The target is an acyl dehydratase from Actinomadura: MTETEAIPAALAEVAPVERVATHLQAFLFSAATWNPHRIHYDRDYARHEGHPDVLVQSHLHACFISQALLNTVGDGARLVRFGWQNRAIACPGQRLVISGRAVAAASTGAGLRVDYELDERHESGEVAAVAWASVVLHARTSPLTRTRRRPS

The starting design is a 70-residue minibinder: MSRQSEFFYKLFRYIRDFNRKFGYISPRKDPDDPSKLVYPRYEIDFDEDTGKVTLRVTTPDDEDKLVIYV

The two are predicted to dock like this:
């Protein structure tokens, strides 16, 4: 059974954070994720394909966005859903700003679920990626979801 | 290990296993506008009651590819 709840003020926003990928990080990330595509490590190949430099991987964008969310919600929250989709390219060295907001909250049998919408933007304001997530906070283990609202 | 570190450890493993099974899913040029890309869409669901984890990738051709961990 699920009931709509007000969004706790402390969880309402993912405050803007800045991330910059490095060329080394992108290279190592391809190895760690079994992504052999030359566009991520071969600048001449990427330029031949019409890009200004090698590209940051889709999954590295997801790491930046999910890190910002997890830092906001803290260790008492568990991520139960995380999705993302890229919208524009980004290259190592470019500044990316992640932010987000809670869009819904509901009480569930597992605790308070809070749903987020997030994005990652270039300095220009162009959207590099969008993401959506749900976290669950147990009332027993999180002071942000602790409620003794019954007459006791 | 922190809950954040545990999440990223699992995320890297799930992505790697997906790419090994299905190959890396690249964006493709939009057939209606070659200056634009159509990107794959990713979604991960963690079912804490069962421990099941589902990684779904919707390809630019609207095919779903799934990896499920129990």
């Amino acid at each position: 059974m699920t009931e709509t709840e007000a969004i706790p003020a402390a969880l309402a926003e993912v405050a803007p954070v800045e991330r910059v990928a490095t060329h080394l990080q992108a290279f190592l990330f391809s190895a760690a994720t079994w992504n052999p595509h030359r566009i991520h490590y071969d600048r001449d190949y990427a330029r031949h394909e019409g890009h200004p430099d090698v590209l940051v991987q889709s999954h590295l964008h997801a790491c930046f966005i999910s890190q910002a969310l997890l830092n906001t919600v803290g260790d008492g929250a568990r991520l139960v859903r995380f999705g993302w989709q890229n919208r524009a390219i980004a290259c190592p060295g470019q500044r990316l700003v992640i932010s987000g907001r809670a869009v819904a909250a509901a009480s569930t049998g597992a605790g308070l679920r809070v749903d987020y919408e997030l994005d990652e933007r270039h300095e220009s304001g162009e959207v590099a990626a969008v993401a959506w997530a749900s976290v669950v906070l147990h009332a027993r283990t999180s002071p942000l979801t602790r409620t003794r609202r019954r007459p006791s | 290990m922190s809950r954040q570190s545990e999440f990223f450890y699992k995320l890297f493993r799930y992505i790697r296993d997906f790419n090994r099974k299905f190959g890396y899913i690249s964006p493709r040029k939009d057939p209606d506008d070659p200056s634009k890309l159509v990107y794959p869409r990713y979604e991960i669901d963690f079912d804490e009651d069962t421990g099941k984890v589902t990684l779904r990738v919707t390809t630019p051709d609207d095919e779903d590819k799934l990896v499920i961990y129990v």

The binder's first helix lays Phe7, Phe8, Phe12 and Ile15 across a helical surface that includes target Thr33, His59, Cys63 and Leu70. Its first strand pairs with the backbone of target Val80, Phe82 and Trp84. All structures and outcomes here are computed, and none has been confirmed by experiment.

The first candidate puts leucine in place of binder Ile15, which touches target Thr33 and His59, and aspartate in place of Glu48, which touches target Val80 and forms a salt bridge with Arg78. It is expected to bind about as well as the parent sequence, meaning the best design so far. Only the Val80 contact goes, so these similar side chains seem to do much the same jobs. Edits are carried forward only when they improve on the parent, so neither stays.

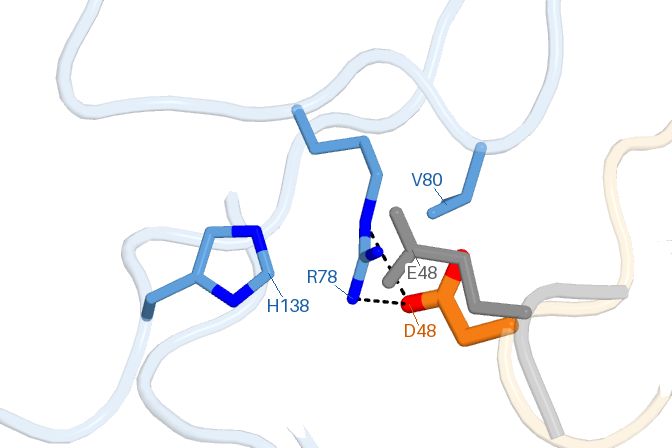
Aspartate (orange) in place of Glu48 (gray), with target Arg78, Val80 and His138 in blue. Here and below, any dashes link polar atoms that lie close in one sampled model; the description keeps to bonds found in a majority of the models.

Next comes glutamine in place of Ser26, a loop residue that grazes target His37. The variant is predicted to bind as strongly as the parent sequence. Glutamine hydrogen-bonds to His37, but that bond may merely replace one with water.

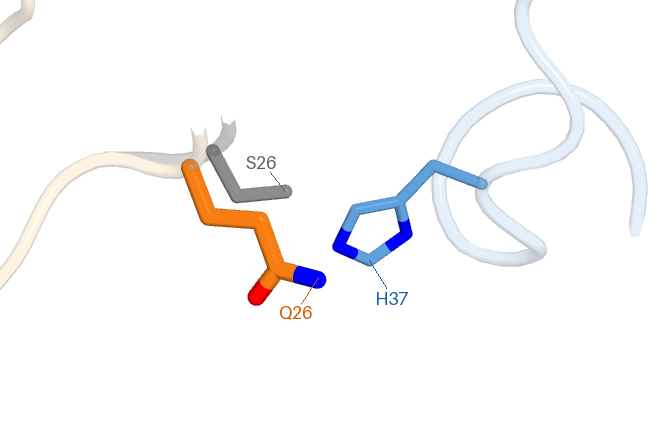
Glutamine in place of Ser26, with target His37.

Tyrosine in place of Pro40 changes a loop residue that skims target Trp84 and Gln85. Versus the parent sequence, it is expected to bind worse. Tyrosine makes just as little contact, and the contacts don't explain the loss.

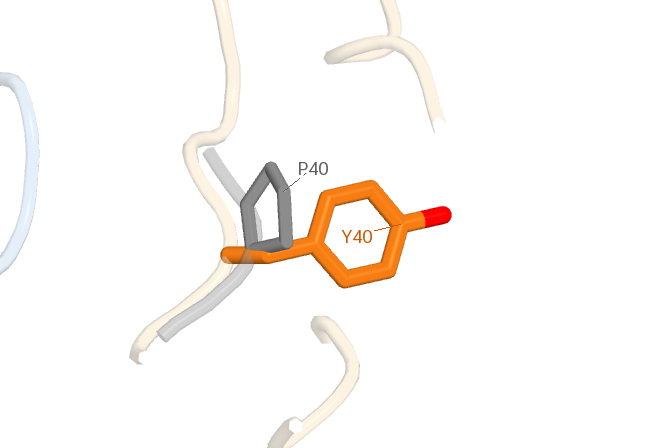
Tyrosine in place of Pro40, with no target residue close enough to draw.

Another candidate has phenylalanine in place of Pro27 and arginine in place of Lys29, two loop residues with no lasting hold on the target. In predicted binding, this is an improvement, and both edits join the parent sequence. Phe27 rests against target His51 and Leu55, while Arg29 hydrogen-bonds to the backbone of target Glu49. The loop probably helps by widening the interface, though the credit can't be divided.

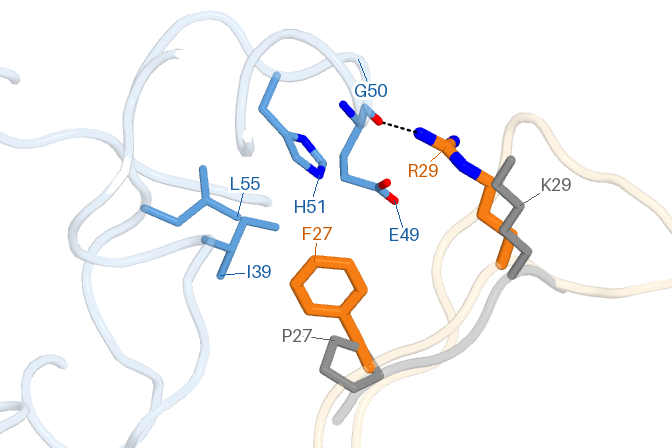
Phenylalanine in place of Pro27 and arginine in place of Lys29, with target Glu49, His51 and Leu55.

On the binder's second strand, tyrosine goes in place of Leu55, which has no consistent target contact. This variant is predicted to bind more avidly than the parent sequence, and it becomes the new parent. Tyrosine hydrogen-bonds to target His59, presumably because it has the reach and the hydroxyl that leucine lacks.

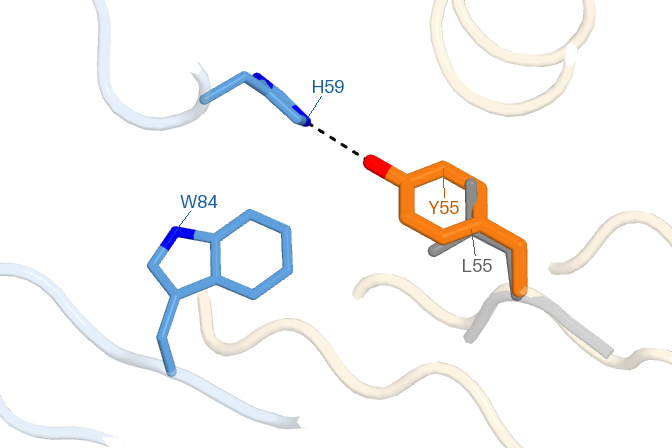
Tyrosine in place of binder Leu55, with target His59 and Trp84.

In the helix, tyrosine goes in place of Phe8, which lies against target Cys63, Ser66, Gln67 and Leu70. Modelled binding is about as strong as the parent's. Tyrosine adds hydrogen bonds to Ser66 and the Gln67 backbone, which may only repay the cost of stripping water from its hydroxyl.

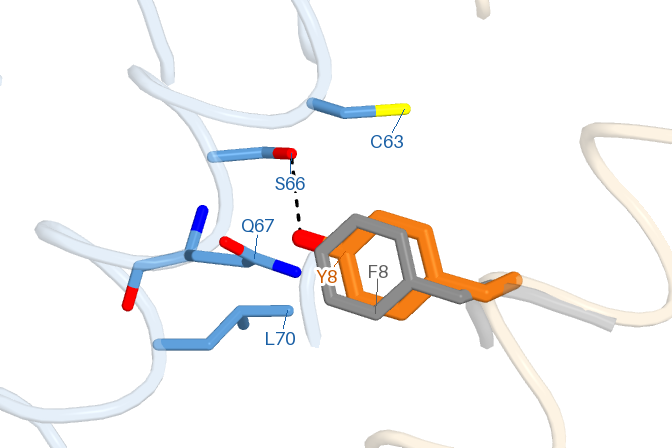
Tyrosine in place of Phe8, with target Cys63, Ser66, Gln67 and Leu70.

Now take tyrosine in place of Arg29, which bonds to the backbone of target Glu49, with aspartate in place of Tyr39. That loop residue lies along target Asn86, Arg87 and Ala88 and hydrogen-bonds to Gln85 and the Ile89 backbone. Versus the parent sequence, the pair is predicted to bind far worse. Of those contacts, only the bond from the binder's backbone to Gln85 survives. Releasing two loop anchors together probably explains the drop.

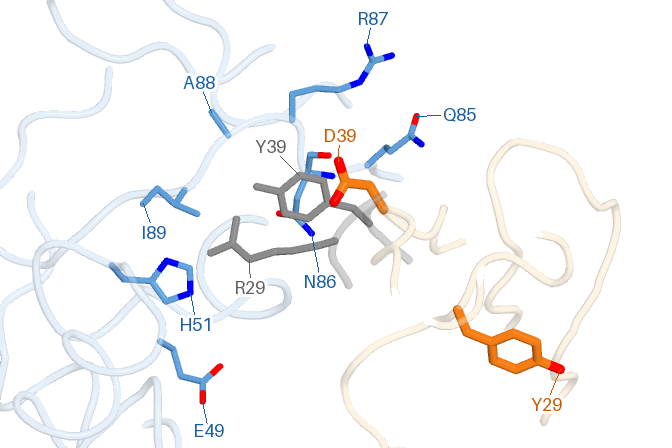
Aspartate in place of Tyr39 and tyrosine in place of Arg29, with target Glu49, His51 and Gln85 through Ile89.

Tyrosine in place of Pro40 returns on the current parent, where the proline just brushes target Gln85. In computed binding, it is a large step backward. The variant has no reliable placement on the target, so there are no contacts to interpret. Proline's rigidity may help set up the binder's adjoining strand.

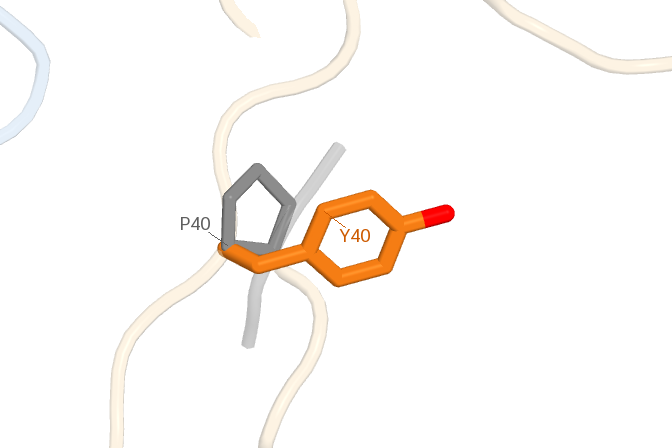
Tyrosine in place of Pro40, laid onto the parent's pose, with no target residue close enough to draw.

Aspartate in place of Tyr39 is then paired with alanine in place of Pro40, changing the ring along target Asn86 to Ala88 and the proline near target Gln85. The variant is expected to bind less avidly than the parent sequence. Asp39 bonds to target Gln85 and Asn86, and binder Leu37 picks up target Arg87 and Ala88. These contacts apparently can't make up for the ring, the proline or both.

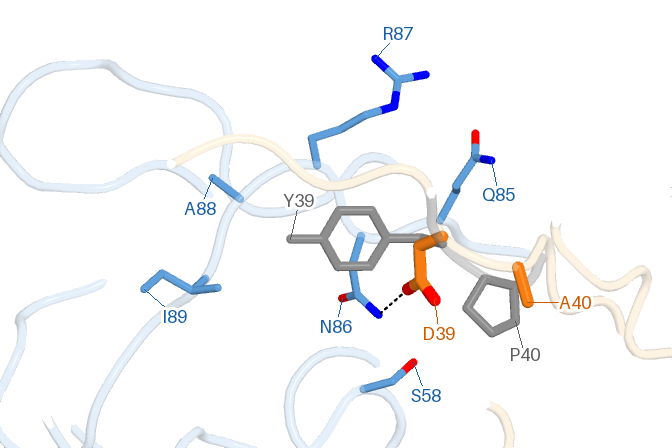
Aspartate in place of Tyr39 and alanine in place of Pro40, with target Ser58 and Gln85 through Ile89.

The next candidate has phenylalanine in place of Leu11, a helix residue that hardly reaches target Cys63, and proline in place of Tyr24, a loop residue against target Asn35 and His37. It is predicted to bind more strongly than the parent sequence, and both edits are kept. Phe11 nestles among target His59, Ala62, Cys63 and Trp84, while Pro24 touches target Asn35 and Pro36. The larger ring plausibly fills a hollow, though proline may contribute too.

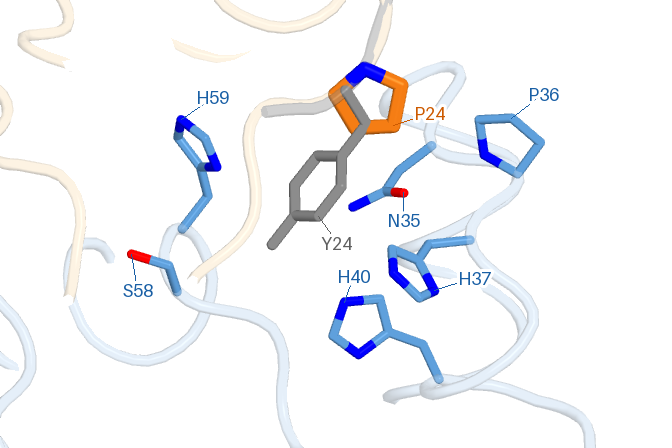
Proline in place of Tyr24, with target Asn35, Pro36 and His37.

Leucine goes in place of both Phe46, a strand residue on target Leu79 and Val80, and Tyr55, the partner of target His59. Versus the parent sequence, this is expected to bind worse. Leu46 keeps the strand pairing and touches target Arg78 and Val80, but binder Leu55 loses contact. The missing His59 bond is a likely cause, given tyrosine's earlier gain alone, but position 46 may share the blame.

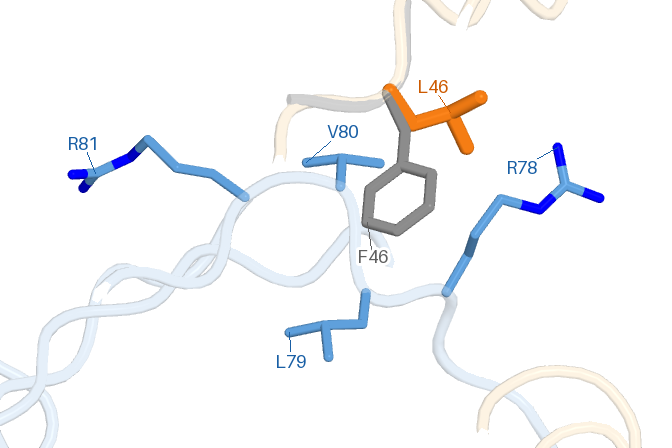
Leucine in place of Phe46, with target Arg78 through Arg81.

Isoleucine in place of Phe11 changes only the residue among target His59, Ala62, Cys63 and Trp84. In predicted binding, it is a major step backward. Like the original leucine, isoleucine scarcely reaches Cys63, and binder Phe12 also loses target Ala32 and Thr33. This hollow seems to need more bulk than either aliphatic residue offers.

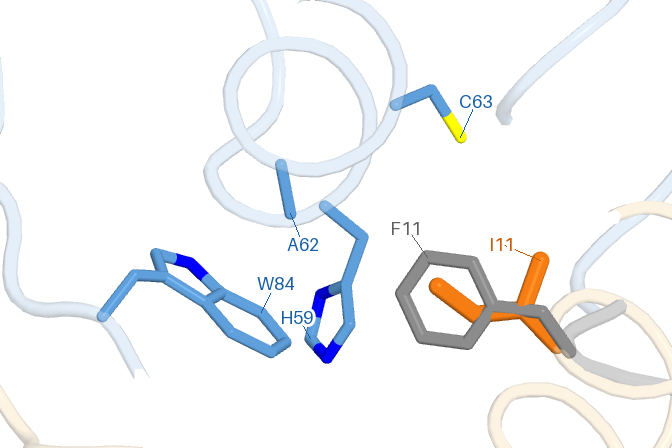
Isoleucine in place of Phe11, with target His59, Ala62, Cys63 and Trp84.

Histidine in place of Ser26 revisits the glancing contact with target His37. The variant is predicted to bind about as well as the parent sequence. Histidine leans on target His37 and Ile39 but, as with glutamine, extra contact here seems to be worth little.

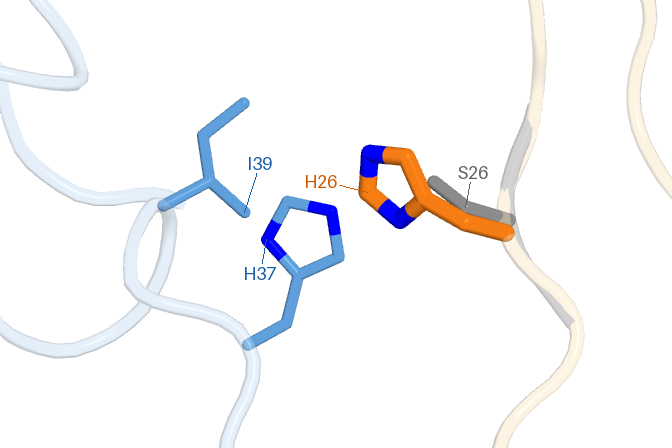
Histidine in place of Ser26, with target His37 and Ile39.

Near the start of the helix, threonine goes in place of Gln4, which touches target Leu70 and hydrogen-bonds to Asn71. Computed binding roughly matches the parent's. Threonine keeps the Leu70 contact without the bond, suggesting that the bond contributes little.

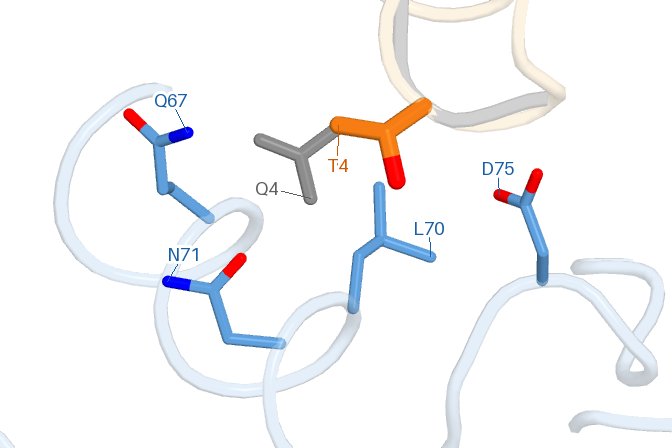
Threonine in place of Gln4, with target Gln67, Leu70, Asn71 and Asp75.

Tyrosine in place of Phe8, now touching target Cys63, Ser66 and Gln67, comes with serine in place of Tyr42, a strand residue against target Ser58, His59 and Trp84. Versus the parent sequence, the pair is predicted to bind about equally well. Tyr8 makes its two hydrogen bonds again. Ser42 loses Ser58 and His59 but still touches and pairs with Trp84, which may be what counts.

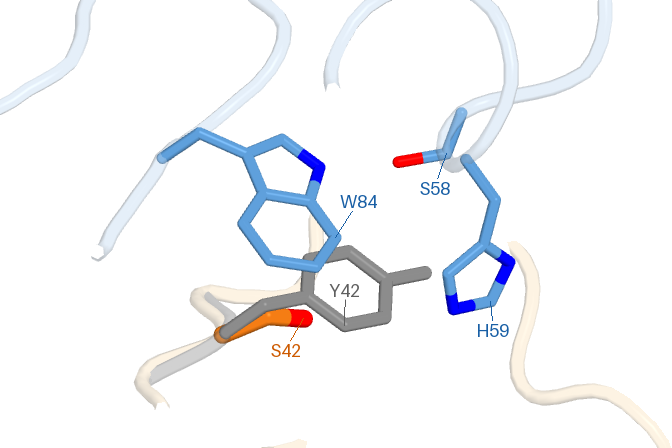
Serine in place of Tyr42, with target Ser58, His59 and Trp84.

Tyrosine in place of Phe8 then appears alone, at the same patch of target Cys63, Ser66 and Gln67. In modelled binding, it is neither a gain nor a loss. The same two bonds form, along with a contact to target Leu70. Tyr8 therefore probably isn't hiding a large penalty from Ser42 in the previous candidate.

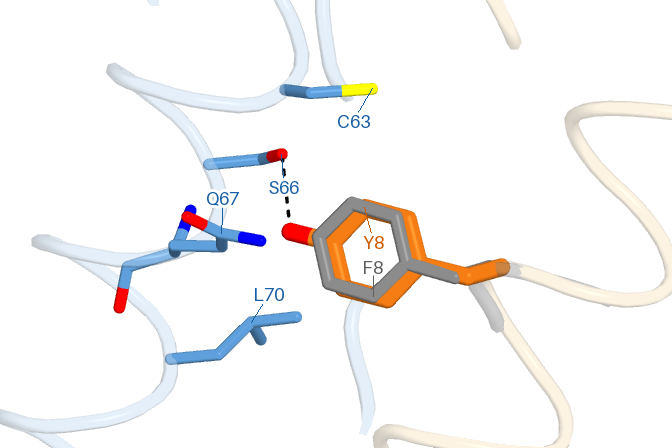
Tyrosine in place of Phe8, with target Cys63, Ser66, Gln67 and Leu70.

Valine goes in place of Phe7, which covers target Ser66, Leu70 and Leu79, and leucine in place of Phe46, which meets target Leu79 and Val80. This variant is expected to bind far less avidly than the parent sequence. Val7 only grazes Leu79, Leu46 holds just Val80, and binder Arg3 and Gln4 lose hydrogen bonds. Shrinking both rings probably loosens this end of the interface, though neither edit is tested alone.

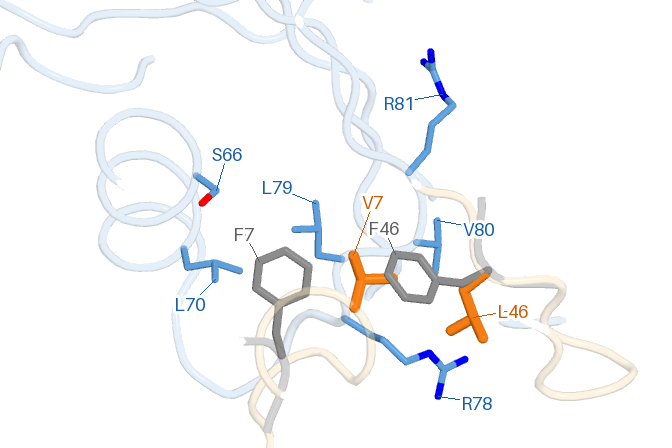
Valine in place of Phe7 and leucine in place of Phe46, with target Ser66, Leu70, Leu79 and Val80.

Histidine in place of Ile15, which sits on target Thr33 and His59, is combined with lysine in place of Tyr42, which contacts target Ser58, His59 and Trp84. The variant is predicted to bind less strongly than the parent sequence. His15 keeps both neighbours, and Lys42 retains Trp84 and bonds to Ser58, while binder Arg16 loses target Ala32. Since leucine at 15 and serine at 42 appear tolerated, the cost may come from partly burying a polar ring or a charge.

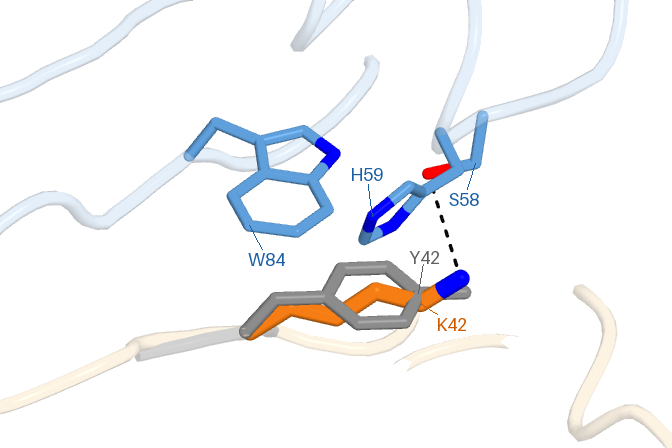
Lysine in place of Tyr42, with target Ser58, His59 and Trp84.

The best design carries Phe11, Pro24, Phe27, Arg29 and Tyr55, and is predicted to bind far better than the start: MSRQSEFFYKFFRYIRDFNRKFGPISFRRDPDDPSKLVYPRYEIDFDEDTGKVTYRVTTPDDEDKLVIYV

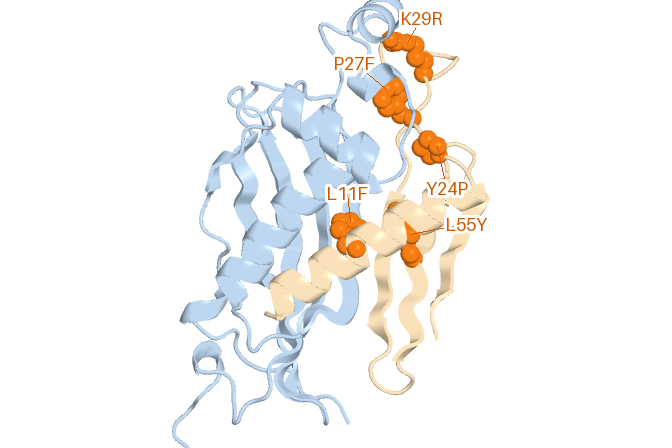
The final complex, with the target pale blue, the binder pale orange and the side chains that differ from the start as orange spheres.

For this target, the predictions favor a strand paired with target Val80, Phe82 and Trp84, beside a helix rich in aromatic side chains. The clearest preferences are phenylalanine at binder position 11, between target His59, Cys63 and Trp84, and tyrosine at 55, within bonding reach of His59. Evidence from paired edits also supports rings at 7 and 46 around target Leu79, tyrosine at 39 along target Asn86 to Ala88, and Phe27 with Arg29 reaching toward target Glu49, His51 and Leu55.

The predictions argue against replacing binder Pro40, shrinking the ring at 11 or those at 7 and 46 together, and the combinations that put aspartate at 39 or pair histidine at 15 with lysine at 42. Extra hydrogen bonds from positions 8 and 26 bring no clear predicted benefit.